The starting design was a 71-residue helical minibinder against a DUF6378 domain-containing protein from Gammaproteobacteria. All structures and binding outcomes here were predicted, not measured.

Target: MSIKETLQQRGARYGEFSEVAETTYQLQEALKRSQPSSMTSSQIIALDMICNKMARIVNGDPSYIDNWHDIAGYATLVEQELSITNRDKEQSQ

Starting design: SIDPAVLAELLGRFQRAVDQLEARGMPKGAAHYQRVYDALEDLDDPAAFDLLVPFLRRELDDVERELAANQ

Here is the predicted structure of the unmutated complex.
Amino acid sequence: MSIKETLQQRGARYGEFSEVAETTYQLQEALKRSQPSSMTSSQIIALDMICNKMARIVNGDPSYIDNWHDIAGYATLVEQELSITNRDKEQSQ
Amino acid sequence: SIDPAVLAELLGRFQRAVDQLEARGMPKGAAHYQRVYDALEDLDDPAAFDLLVPFLRRELDDVERELAANQ
Repeated sequence: MSIKETLQQRGARYGEFSEVAETTYQLQEALKRSQPSSMTSSQIIALDMICNKMARIVNGDPSYIDNWHDIAGYATLVEQELSITNRDKEQSQ
Repeated sequence: SIDPAVLAELLGRFQRAVDQLEARGMPKGAAHYQRVYDALEDLDDPAAFDLLVPFLRRELDDVERELAANQ
């Protein structure tokens, strides 16, 4: 498979890079307007990456499962972090 | 603790992506990776870092292929 053919396949799955970058930027700007100062670095990273995956879905192939898998991965990372914090609070009582 | 070699790898790769995107006149794309760089630099939770590493490496692999193909 040529490099050009690979890029066309990636464009169909992920959307064109400049379109994805524009959509990601707009999503992140909307989130930044409301972002509380208490957000952790891992929460910031996860949300920023989720914005990027949403942009890839809407500008590319919405059936490409890896984009959805990545959203679930970033969300699960934060859920795991929060579940540990809640368990520690309950056990300290 | 956060592995300093893995952290240096990730930060360096994100910085290169930012620099290349800025040089190509794609500041909105660069801004995305700059935000990730800044948040990763501030991250002080080793467990969260370890969970993020494979996802961040995949993202970097993808953007590096995109940038190399468009040179």

Binder helices 2 and 3 made most of the contacts. The binder's Val36, Ala39, Leu40 and Leu52 covered a hydrophobic patch formed by the target's Ile44, Ile45, Met49 and Leu77. Around it, binder Arg35, Arg58 and Glu59 paired with target Asp48, Asp70 and Lys53/Arg56, respectively. Each mutant was built on and compared with the running best, and its substitutions were kept only if the prediction improved.

## Mutant 1

H32F/L52F left predicted affinity about unchanged. In helix 2, Phe32 traded histidine's hydrogen bond to target Gln28 for contact with Met49. In helix 3, Phe52 kept leucine's contacts with target Ile45 and Leu77 and added Ser42, Ala46 and Tyr74. The extra packing brought no net benefit.

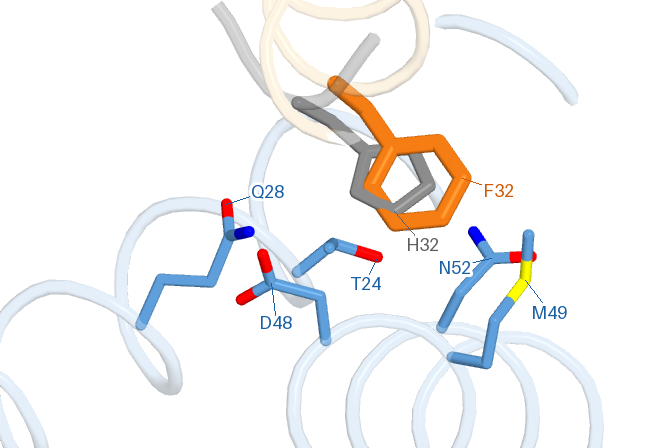
H32F beside target Gln28, Asp48 and Met49, with the old side chain gray, the new one orange and target residues blue. Each close-up shows one of several predicted models, with close polar atoms joined by dashes; the text goes by what most predictions agree on, which may be fewer bonds.

## Mutant 2

L52F/E59D was predicted to bind more tightly and became the running best. Phe52 made the same broad contacts as in mutant 1. The shorter Asp59 lost the salt bridge to target Arg56 but kept Lys53 and hydrogen-bonded to Tyr74, despite lying near the like-charged Asp70. Engaging that tyrosine from two positions may have helped.

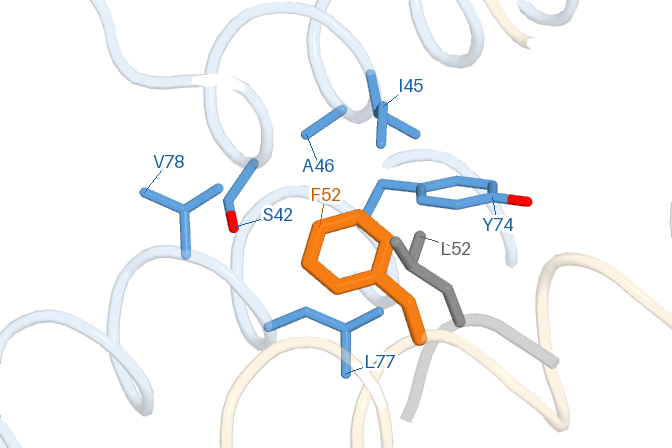
L52F among target Ile45, Ala46, Tyr74 and Leu77.

## Mutant 3

A39V/E66L/L67K was a much poorer predicted binder, with no reliable placement on the target. Binder Ala39 had fitted against target Ile44 and Ile45, where a branched side chain may be crowded. The helix 3 substitutions removed an acid paired with target Arg56 and put a charge where leucine had met Phe17. Any of these could have been responsible.

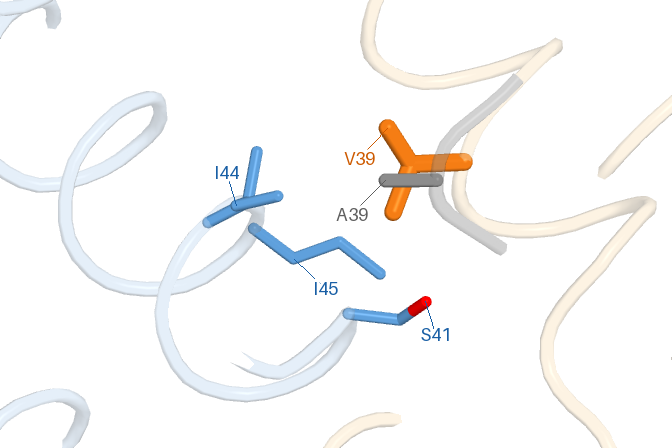
A39V near target Ser41, Ile44 and Ile45.

## Mutant 4

With L43Y/F55L, predicted affinity decreased. Tyr43, in the binder's loop, added a hydrogen bond to target Ser42, while Leu55 retained phenylalanine's contacts with target Gly73, Tyr74 and Leu77. Binder Ala39 slipped off target Ile44, but the contacts gave no clear explanation.

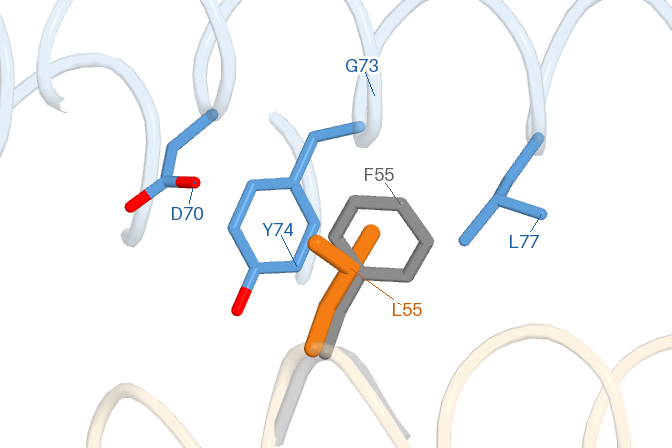
F55L against target Gly73, Tyr74 and Leu77.

## Mutant 5

L43A/L51G/F52L was predicted to bind more weakly. Ala43 only grazed target Ser41, and position 51 had little contact before or after. Leu52 gave up target Ala46 and Leu77, and binder Asp59 lost its hydrogen bond to Tyr74. Thinner packing there was a plausible cause.

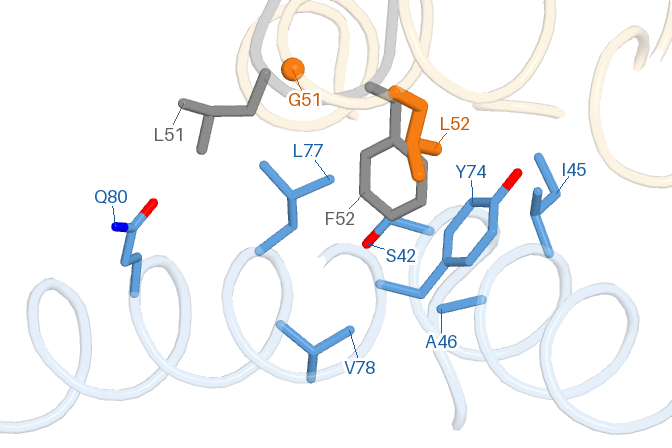
F52L and L51G near target Ile45, Tyr74 and Leu77.

## Mutant 6

D42S/R58W gave a poorer predicted binder. Binder position 42 stayed at the fringe of the interface. Trp58 hardly reached the target and could not replace arginine's salt bridge to target Asp70, which suggested that this acid favored a positive partner.

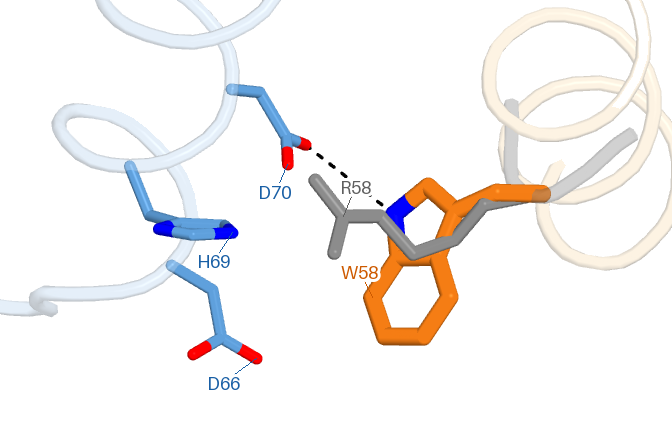
R58W near target Asp66, His69 and Asp70.

## Mutant 7

Predicted affinity decreased with V36I/L43N/D59E. Ile36 met target Met49 as valine had, and Asn43 largely lost touch with Ser41. The longer Glu59 regained the salt bridge to target Arg56 but left Tyr74, hinting that the tyrosine contact was worth more.

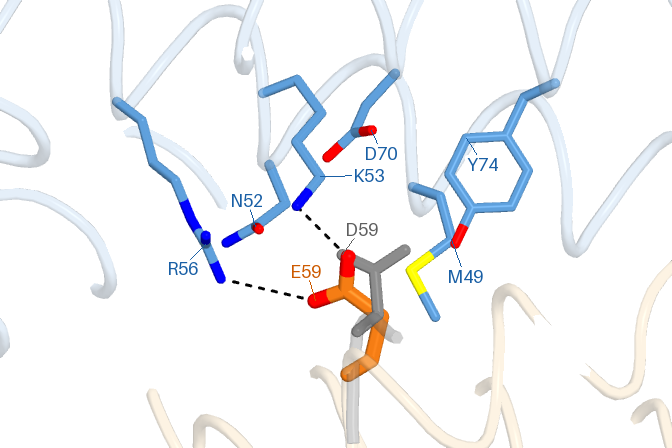
D59E among target Lys53, Arg56 and Tyr74.

## Mutant 8

F55R/R58D increased predicted affinity and became the running best. Arg55 preserved the packing on target Gly73, Tyr74 and Leu77 and took over the salt bridge to Asp70, while Asp58 made no lasting contact. Arginine's long stem and charged tip apparently let one residue do both jobs.

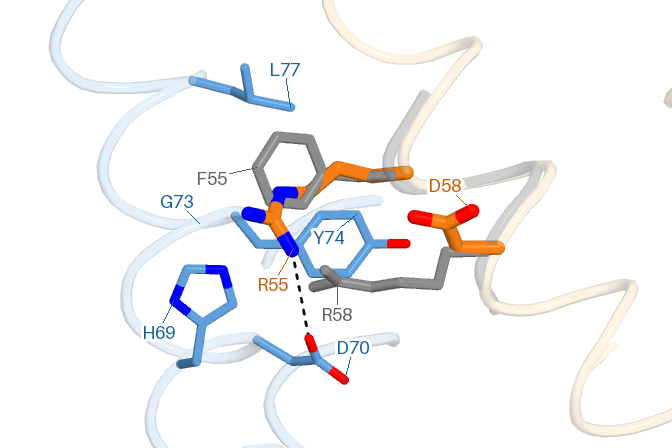
F55R and R58D near target Asp70, Gly73 and Tyr74.

## Mutant 9

R35H/D58R was a better predicted binder and was carried forward. In helix 2, His35 replaced arginine's salt bridge to target Asp48 with a hydrogen bond and removed a positive charge from beside target Lys32. The restored Arg58 paired with target Asp70 again. Either electrostatic change could have helped.

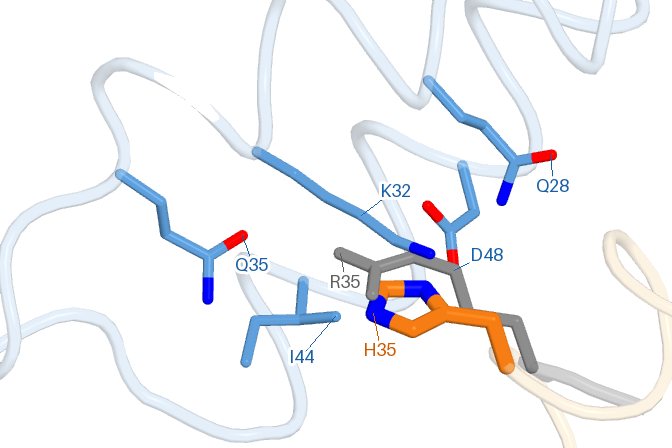
R35H near target Gln28, Lys32 and Asp48.

## Mutant 10

L43M/D59N was predicted to bind more weakly. Met43 kept leucine's contacts with target Ser41 and Ser42. Neutral Asn59 held target Lys53 through a hydrogen bond instead of a salt bridge and lost Tyr74, which probably outweighed any relief of repulsion from Asp70.

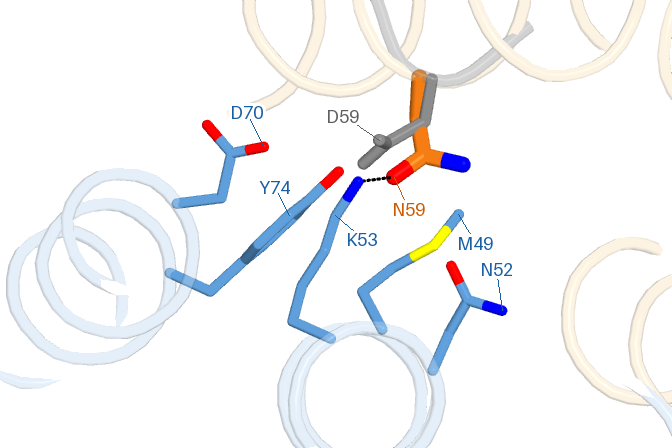
D59N beside target Lys53, Asp70 and Tyr74.

## Mutant 11

D42S/R55L lowered predicted affinity. Ser42 again only brushed target Ser41. Leu55 kept the packing but lost arginine's hydrogen bond to target His69 and salt bridge to Asp70. Those losses may have mattered, although D42S was also present in mutant 6 and could not be excluded.

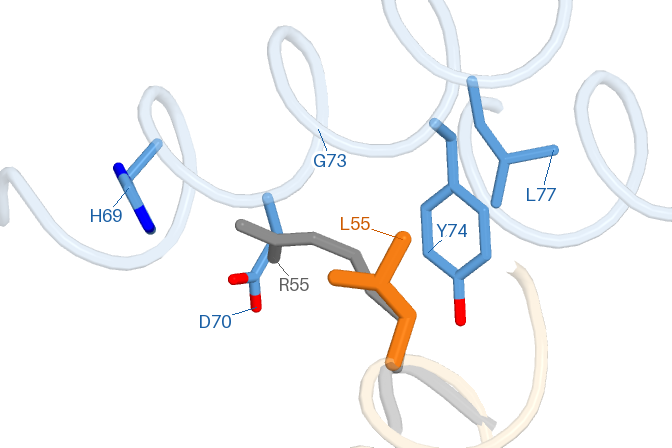
R55L beside target His69, Asp70 and Tyr74.

## Mutant 12

A31R/A39R/R55H was predicted to bind far more weakly and yielded no dependable complex. Long, charged side chains replaced two helix 2 alanines that had lain against target Tyr25 and Ile44/Ile45, and the arginine paired with target Asp70 from position 55 was removed. Crowding was plausible, but the effects could not be separated.

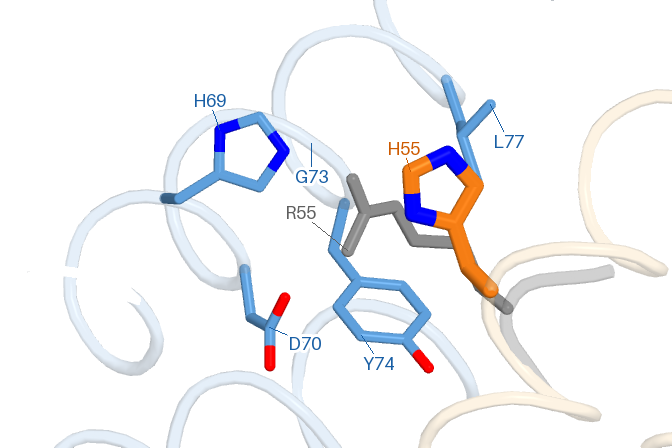
R55H near target His69, Asp70 and Tyr74.

## Mutant 13

With D42G/L51I/L67T, predicted affinity fell sharply. Gly42 made a backbone hydrogen bond to target Ser41, Ile51 gained packing on Leu77, and Thr67 still touched Phe17. The contacts did not account for the drop, though glycine and β-branched residues can destabilize helices.

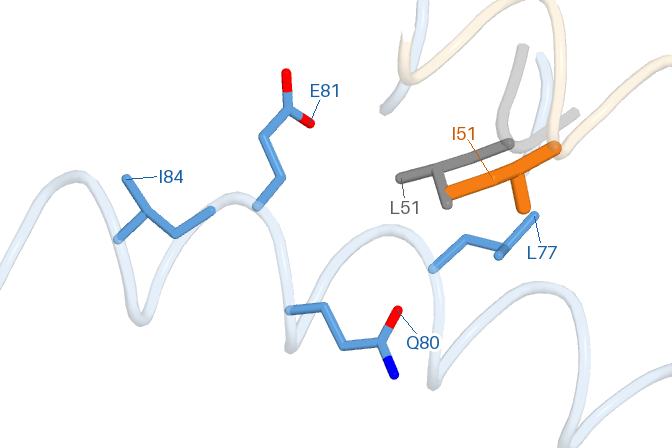
L51I near target Leu77, Gln80 and Glu81.

## Mutant 14

R24Q/H32F/L51G was predicted to bind more tightly and became the running best. Position 24, in helix 1, had no persistent target contact, and position 51 remained marginal. Phe32 covered target Thr24, Gln28 and Asp48 as histidine had, now with a backbone hydrogen bond to Gln28. Binder His35 also bonded to Gln28, and binder Leu56 reached Met49. These adjustments may have helped, but no single substitution could be credited.

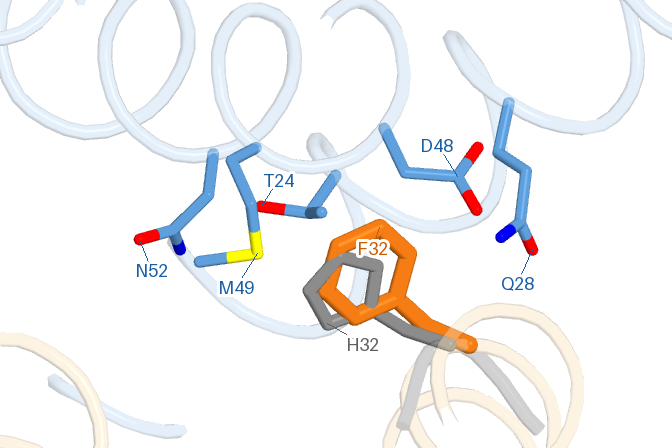
H32F against target Thr24, Gln28 and Asp48.

## Mutant 15

H35Q/L67V made a poorer predicted binder. Gln35 kept the hydrogen bond to target Asp48 but lost the one to Gln28, and the shorter Val67 no longer reached target Phe17. Either loss could have contributed.

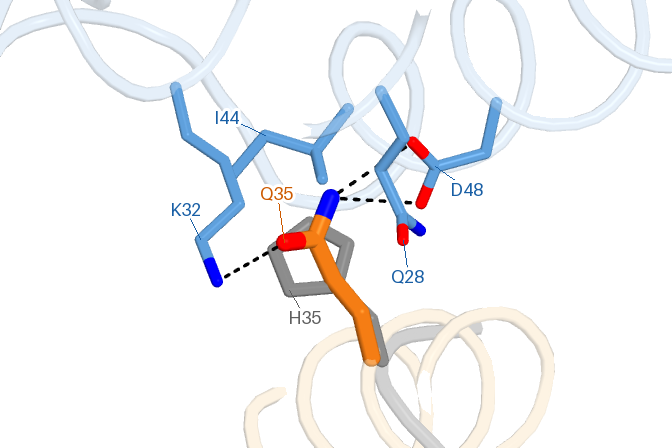
H35Q near target Gln28, Lys32 and Asp48.

## Mutant 16

L21Q/R55I was predicted to bind about as tightly as the running best and was not kept. Gln21 loosened helix 1's contact with target Phe17, while Ile55 still packed on Gly73 and Tyr74. Arg55 had no salt bridge to target Asp70 in this background, perhaps explaining why replacing it was tolerated.

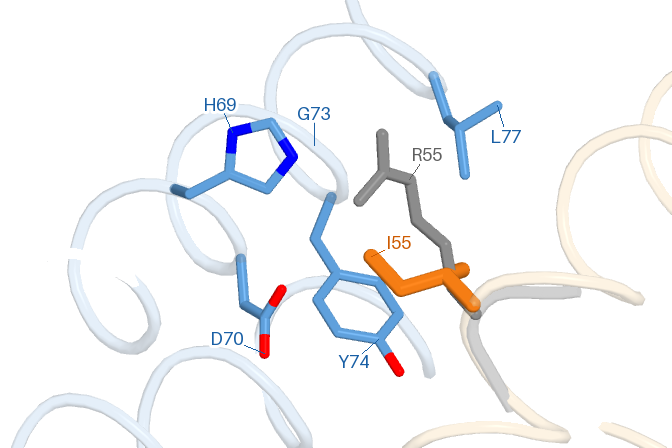
R55I beside target Gly73 and Tyr74.

## Mutant 17

F32S/A39R/D59W greatly decreased predicted affinity. Ser32 hydrogen-bonded to target Gln28 but left Thr24 and Asp48 uncovered. Arg39 put a charged residue against target Ile44 and Ile45. Trp59 gained target Asn52 at the expense of Lys53 and Tyr74. The damage may have been shared among all three sites.

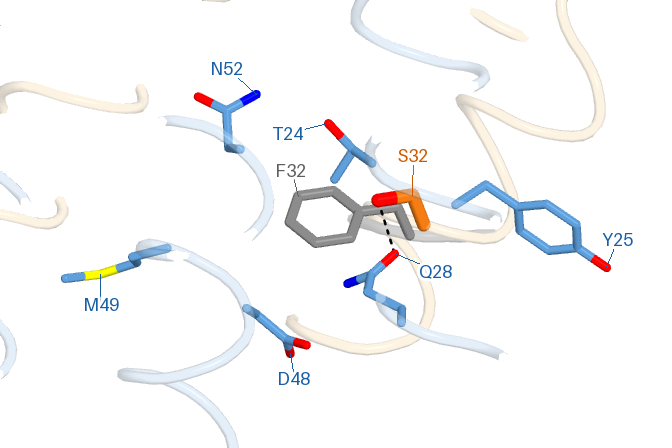
F32S near target Thr24, Tyr25, Gln28 and Asp48.

## Final design

Mutant 14 was the overall best, predicted to bind far more tightly than the start, with a confidently modelled interface. It carried R24Q/H32F/R35H/L51G/L52F/F55R/E59D.

Sequence: SIDPAVLAELLGRFQRAVDQLEAQGMPKGAAFYQHVYDALEDLDDPAAFDGFVPRLRRDLDDVERELAANQ

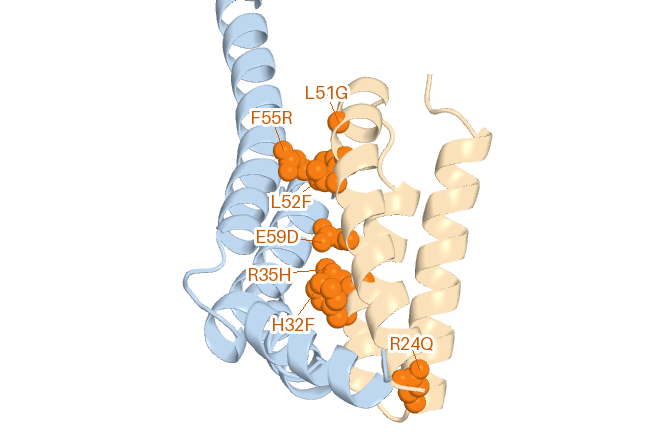
The final complex, with the target pale blue, the binder pale orange and side chains that differ from the start as orange spheres.

## What the target wants

The predictions favored a hydrophobic center with well-matched polar residues around it, though substitutions were always tested in combination. At the center, binder Phe52 spanned target Ile45, Ala46, Tyr74 and Leu77, supported by Val36, Leu40 and Leu56. Small Ala39 suited target Ile44 and Ile45, and every mutant that enlarged it was a much poorer predicted binder.

Position 59 favored a short acid able to reach both target Lys53 and Tyr74. Position 35 favored histidine, which bonded to target Gln28 and Asp48 without placing arginine's charge beside Lys32. Position 32 suited a ring over target Thr24. Position 55 needed to pack on target Gly73 and Tyr74. An arginine at 55 or 58 appeared useful while it paired with target Asp70, although the final model showed neither salt bridge.

The predictions argued against bulk at binder position 39, and against lengthening or neutralizing Asp59. They also favored keeping Leu67 against target Phe17 and Leu43 in the loop, since no mutant replacing either improved.